The target is a protein annotated as protein-L-isoaspartate carboxylmethyltransferase, possibly just one domain of it. The site is a set of strands with mixed hydrophobic and polar side chains, bordered by loops that carry acidic residues.

Target sequence: MSYRTKALLEEWVREFQTEGHQVAGALEVIAQDGSDGSDTGLVVVRLESISNDLYMQPVAIGNPHWEVTIVPFEADLVLSPQELLALNAELAITAALCTFLEHKSQEHDDQVQRERSG

Starting nanobody (VHH): QVQLVESGGGLVQAGGSLRLSCAVSGRTSSIGIVGWFRQAPGKEREFVAGIHWRGDSTYVADSAKGRFTISRDNAKNSVYLQMDSLKPEDTALYYCAASRFNIILARLPEKLYYYWGQGTQVTVSS

Modelled complex:
Amino acid sequence: MSYRTKALLEEWVREFQTEGHQVAGALEVIAQDGSDGSDTGLVVVRLESISNDLYMQPVAIGNPHWEVTIVPFEADLVLSPQELLALNAELAITAALCTFLEHKSQEHDDQVQRERSG
Amino acid sequence: QVQLVESGGGLVQAGGSLRLSCAVSGRTSSIGIVGWFRQAPGKEREFVAGIHWRGDSTYVADSAKGRFTISRDNAKNSVYLQMDSLKPEDTALYYCAASRFNIILARLPEKLYYYWGQGTQVTVSS
Repeated sequence: MSYRTKALLEEWVREFQTEGHQVAGALEVIAQDGSDGSDTGLVVVRLESISNDLYMQPVAIGNPHWEVTIVPFEADLVLSPQELLALNAELAITAALCTFLEHKSQEHDDQVQRERSG
Repeated sequence: QVQLVESGGGLVQAGGSLRLSCAVSGRTSSIGIVGWFRQAPGKEREFVAGIHWRGDSTYVADSAKGRFTISRDNAKNSVYLQMDSLKPEDTALYYCAASRFNIILARLPEKLYYYWGQGTQVTVSS
């Protein structure tokens, strides 16, 4: 995966939201530009339906594929059916966002390769 | 439900070494990353080094790279910061912190660390 800035990742997240995908919880892009200039990408979702977070990142440095992690709970999660339905809706949007970021990452890599070859 | 206790701080001359310890107790199954932060007088708290709680991957901040080493002892549920070639600008209150995030790099912004110790003072004299 080619290097991308925090600002570019923020733009991709805004593009996703503009396409009519409403994320109920708070989204935050976290800078992951390490000391060696590597950028893994990190997007944190603070879920609204439960008091917990999830995050998404590339599966490895330089890999255009992304993965989602649900932060470990400190205790059992007990939900009413209505709360479970709200969580399901949030997770569906989260999966769509992760898929979108994966596609944008692949497109970005392709564009960078063409510019270096051209 | 996770407790962190730092120890090993003190007064040392420039060029010297110290080893900080962070004893971790409580419900450690939820911990992904343990890190060290420091806060010098009049400055914001800054990241120093991090290590995955399960695994040996580490990350050391540029200001400390080559001088500080972070490690873990599974048998003692402890994380260590070995500080060599100390400089007066390393003078700070050093904090151990833990996060439930387990990302690729063993480094997170301060706001994503859930548990904090009380801090241990390191003073480096010129």

Numbering runs sequentially along each chain, with no antibody scheme. All structures and binding outcomes here come from computing and assessing models, so nothing is measured.

At the start, CDR3 makes most of the contacts. Binder F101 lies against target V44, D53, Y55 and V71, while the backbones of binder N102 and I104 hydrogen bond to target Y55 and Q57. Binder R100 and K111 form salt bridges with target E74 and E28, respectively. Each mutant is built on and compared with the best design so far, which I call the baseline.

Take L to G at position 105 with A to I at position 106. I'd call this pair neutral for predicted binding. Binder L105 only grazes target Q32 and I61, the glycine grazes Q32 and G34, and position 106 makes no lasting contact either way. There seems to be little to lose here, and the baseline stays.

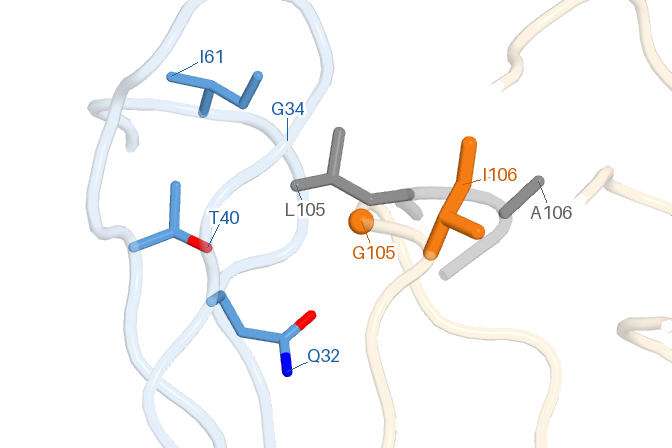
L to G at 105 and A to I at 106 near target Q32, G34 and I61, with old side chains gray, new ones orange and target residues blue. Throughout, dashed lines are the polar contacts of just the one model drawn; a bond that most other predictions lack is treated as absent in the text.

Next come S to E at position 30, R to G at 107 and L to A at 112. Predicted verdict: a severely impaired binder. The mutant cannot be placed on the target reliably. All three original residues touch the target only lightly, so their contacts don't explain so large a drop.

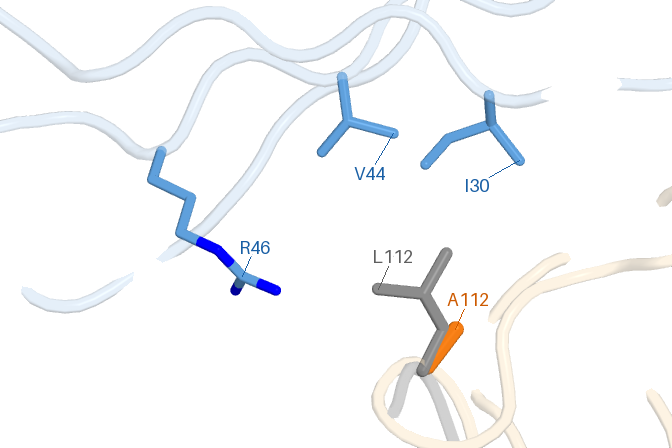
L to A at 112, laid onto the baseline pose beside target I30, V44 and R46.

After S to D at position 30, I to W at 103 and P to G at 109, the binder is predicted to hold on far more loosely than the baseline. No dependable pose emerges. In the baseline, binder I103 nestles among target Q32, L42, Y55 and Q57, and binder P109 rests on target I30. Tryptophan may be too bulky, and glycine may slacken the loop, but these effects aren't separated.

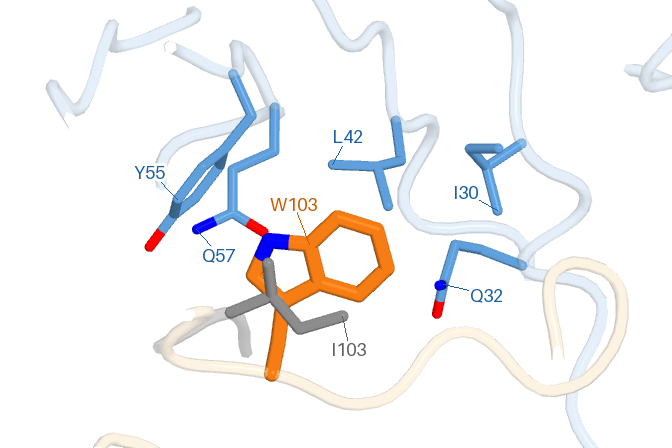
I to W at 103, overlaid on the baseline pose among target Q32, L42, Y55 and Q57.

I'd call F to V at position 101 with K to R at 111 a heavy loser for predicted binding. The binding geometry becomes uncertain. Arginine retains the charge that pairs with target E28, so I suspect the valine, which is probably too small to cover the patch around target V44 and Y55.

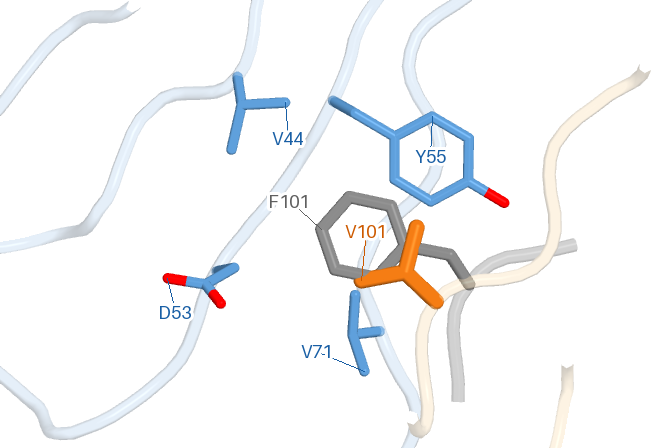
F to V at 101 with target V44, D53, Y55 and V71.

For F to R at position 101 with N to G at 102, the computed verdict is a badly impaired binder. Again there is no trustworthy pose. A charged side chain plausibly suits that largely hydrophobic patch poorly, and glycine could loosen the backbone that bonds to target Y55.

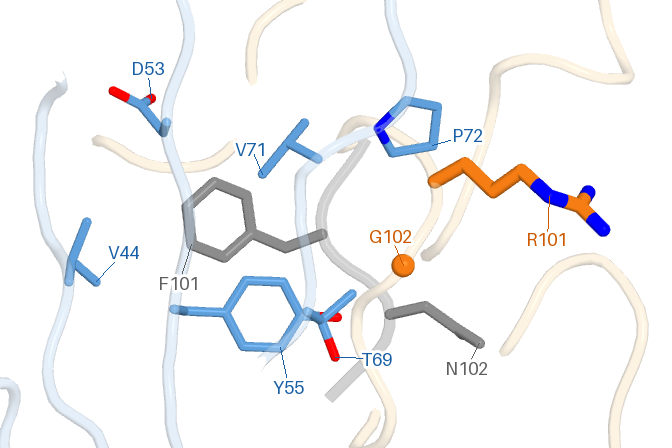
F to R at 101 and N to G at 102, placed on the baseline pose near target V44, D53, Y55 and V71.

With F to W at position 101, L to I at 108 and Y to W at 114, the modelled grip is looser than the baseline's. Binder W101 still covers target V44, Y55 and V71 but no longer packs against D53. Binder position 114 loses its hydrogen bond to that same aspartate, and 108 loses a faint contact with target L42. Binder K111 also ends up near the like-charged target R46. Keeping the rings aromatic apparently doesn't guarantee the fit.

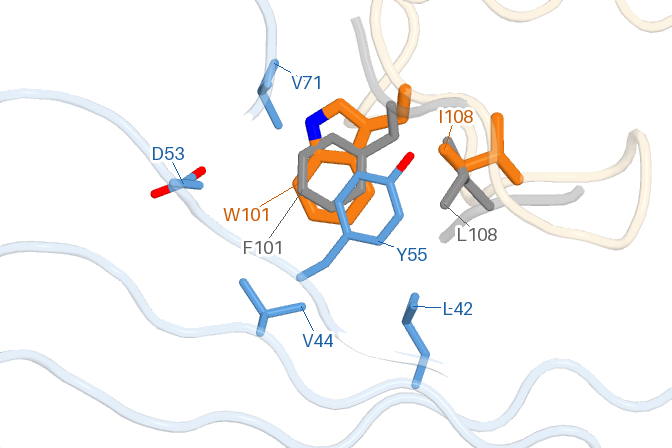
F to W at 101 and L to I at 108 with target L42, V44, D53 and Y55.

I'd call R to H at position 27, K to R at 111 and L to A at 112 a losing combination for predicted binding. Binder R111 keeps the salt bridge to target E28, while A112 gives up only light contacts. Binder H27, however, loses the arginine's packing and backbone hydrogen bond at target E74, and binder R100 lets go of E74 too. That weakened hold on the target loop is my likeliest explanation.

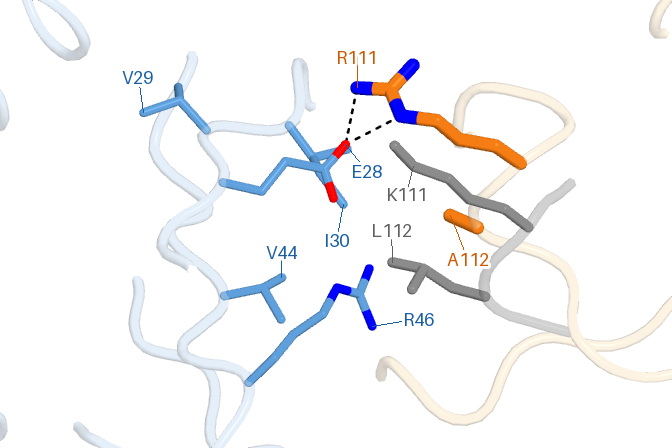
K to R at 111 and L to A at 112 near target E28, I30, V44 and R46.

Now consider N to R at position 102 with I to P at 103. Predicted verdict: an improved binder, and the new baseline. The backbone of binder R102 bonds to target Q57 as well as Y55, although P103 packs less than the isoleucine does. Binder L105 gains a backbone hydrogen bond to target Q32, and binder L112 settles against target I30. Proline restricts the backbone, so it may hold CDR3 in a shape suited to these bonds.

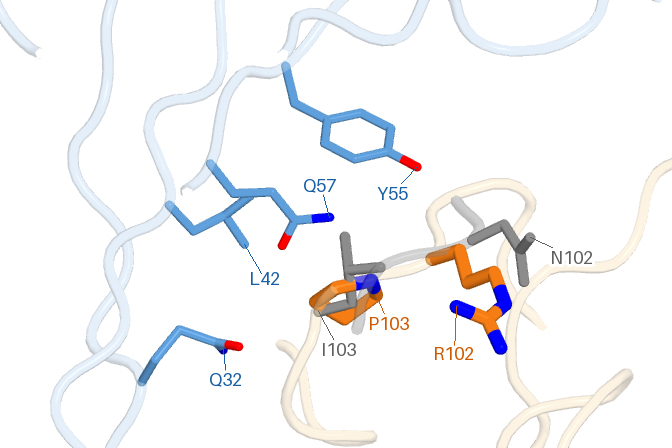
N to R at 102 and I to P at 103 with target Q32, L42, Y55 and Q57.

After S to I at position 30 and L to G at 105, the binder is expected to hold on about as tightly as the baseline. Either residue at binder position 30 leans on target P72. Binder G105 loses the hydrogen bond to target Q32 and most of the leucine's packing, while binder R100 trades its salt bridge with target E74 for a hydrogen bond to N52. Gains and losses may cancel, and neither mutation is kept.

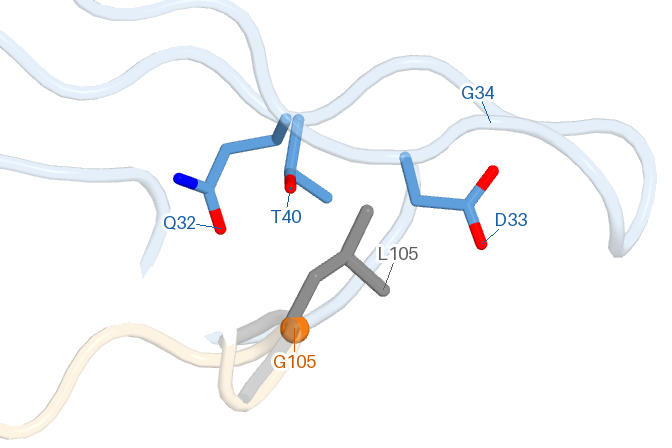
L to G at 105 beside target Q32, D33, G34 and T40.

I'd call S to I at position 30, A to I at 106 and R to Y at 107 a winner for predicted binding, and all three carry forward. Binder I30 now contacts target E74 as well as P72. Binder Y107 keeps its backbone bond to target Q32 and adds packing there, while I106 has no lasting partner. Binder P103 also closes onto target L42, and binder R100 again swaps target E74 for N52 as its polar partner. Extra packing may explain the gain, but no single mutation can claim it.

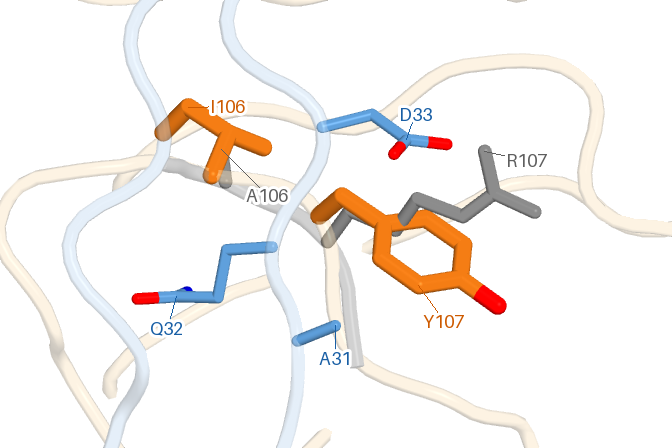
R to Y at 107 and A to I at 106 near target A31, Q32 and D33.

Another mutant combines I to S at position 30, R to N at 102 and P to I at 103. Computed verdict: an impaired binder. Binder I103 packs more widely than proline, and binder R100 regains its salt bridge with target E74. Yet binder S30 only brushes target P72, and binder L105 loses its backbone bond to target Q32. I infer that loop shape may matter more than bulk at 103.

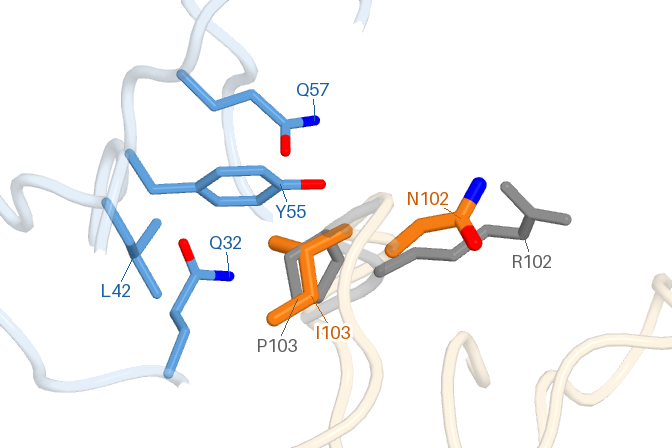
P to I at 103 and R to N at 102 with target Q32, L42, Y55 and Q57.

After L to G at position 105 and Y to D at 114, the predicted hold is about the same, so the baseline stands. Binder G105 sheds the leucine's packing but keeps the backbone bond to target Q32, which needs no side chain. Neither residue at binder position 114 engages the target steadily.

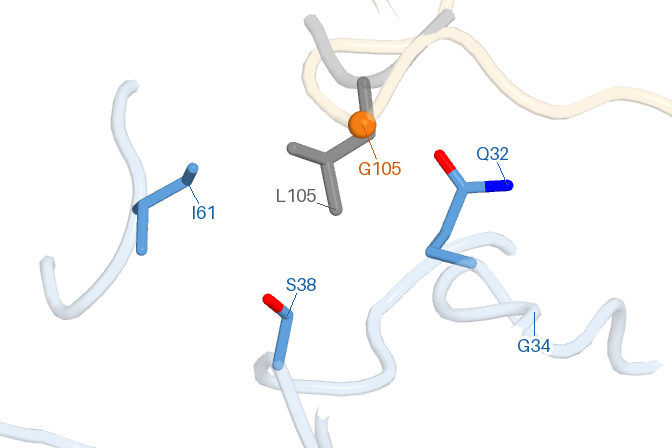
L to G at 105 with target Q32, G34, S38 and I61.

I'd call R to N at position 27, P to F at 103 and Y to R at 115 a big loser for predicted binding. The mutant finds no convincing pose. In the baseline, binder R27 and Y115 both hydrogen bond to the target loop around E74, and binder P103 sits against target L42. Disturbing those bonds, crowding a large ring into 103, or both could be responsible.

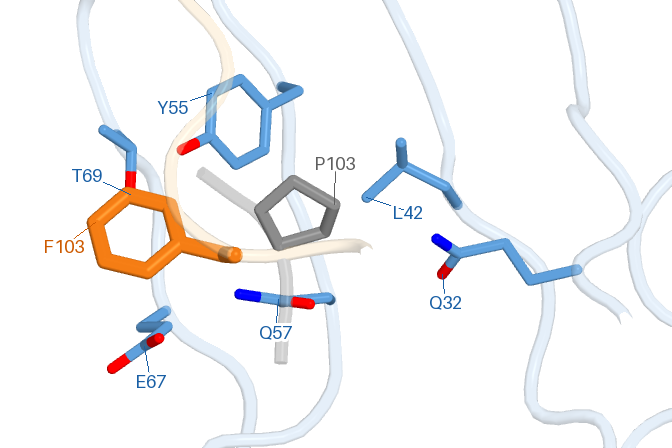
P to F at 103, laid onto the baseline pose among target Q32, L42, Y55 and Q57.

For Y to L at position 59, Y to A at 107 and Y to H at 114, the predicted verdict is an equivalent binder, and none is kept. Binder positions 59 and 114 have little contact to lose. Binder A107 still bonds to target Q32 through its backbone, which suggests the tyrosine ring is dispensable.

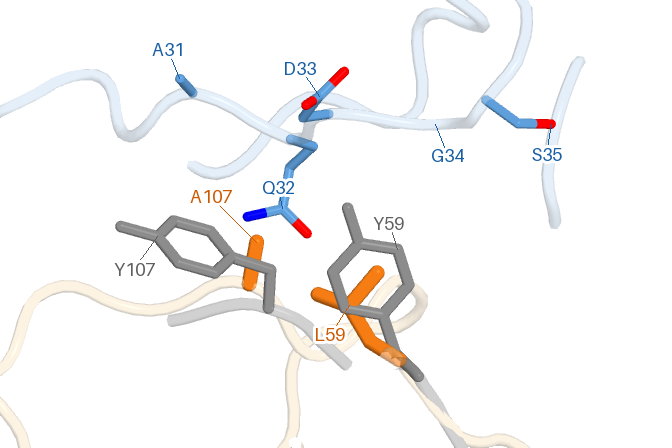
Y to A at 107 and Y to L at 59 near target Q32, D33, G34 and S35.

After R to N at position 102, I to H at 104 and Y to R at 114, the binder is predicted to hold on more tightly than the baseline, and all three stay. Binder H104 gives up packing against target V59, A60 and I61, but adds hydrogen bonds to target Q57, E67 and the backbone of P58 and V59. Binder R114 forms a salt bridge with target E74 where the tyrosine has no steady partner, and binder N102 keeps the backbone bond to target Y55. The new polar contacts probably account for the gain, though I can't apportion it.

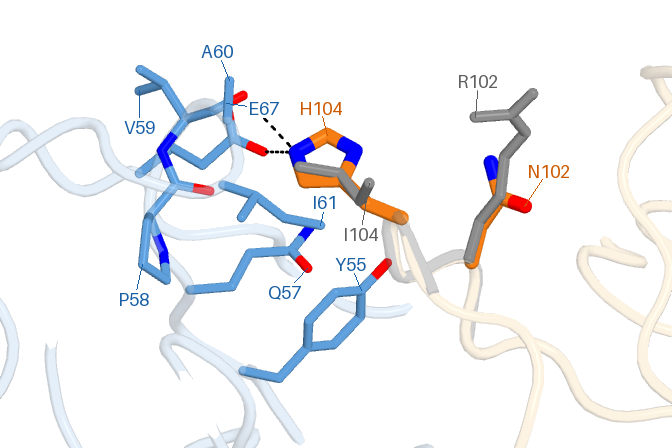
I to H at 104 and R to N at 102 with target Y55, Q57, P58, V59 and E67.

That mutant is the best design overall, with predicted binding far better than the starting nanobody's. It carries I30, P103, H104, I106, Y107 and R114, with position 102 back to asparagine.

Final nanobody: QVQLVESGGGLVQAGGSLRLSCAVSGRTSIIGIVGWFRQAPGKEREFVAGIHWRGDSTYVADSAKGRFTISRDNAKNSVYLQMDSLKPEDTALYYCAASRFNPHLIYLPEKLYRYWGQGTQVTVSS

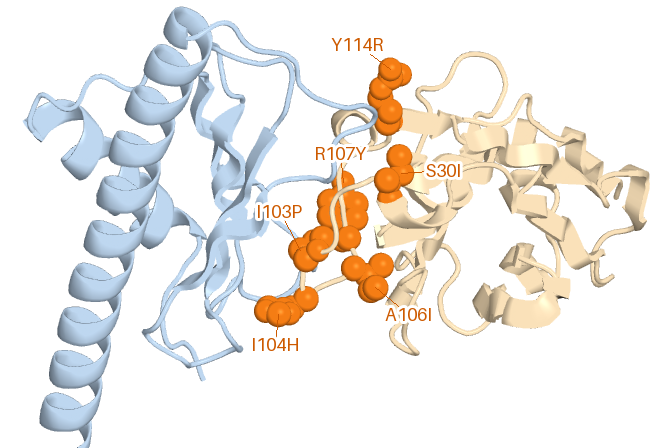
The whole final complex, with the target pale blue, the binder pale orange and side chains that differ from the start as orange spheres.

The predictions favor a binder whose CDR3 backbone hydrogen bonds to target Y55, Q57 and Q32, with phenylalanine at 101 covering the patch around target V44 and V71. They favor a compact proline at 103 and a hydrogen-bonding histidine at 104. Around the target's E74 loop, the preferred binder has arginines at 27, 100 and 114, tyrosine at 115 and isoleucine at 30, while a positive charge at 111 meets target E28. The side chains at binder positions 59 and 105 look forgiving. Because the mutations come in groups, these assignments are inferences, but I'd avoid replacing F101, putting a large aromatic at 103, or stripping away the bonds to the E74 loop.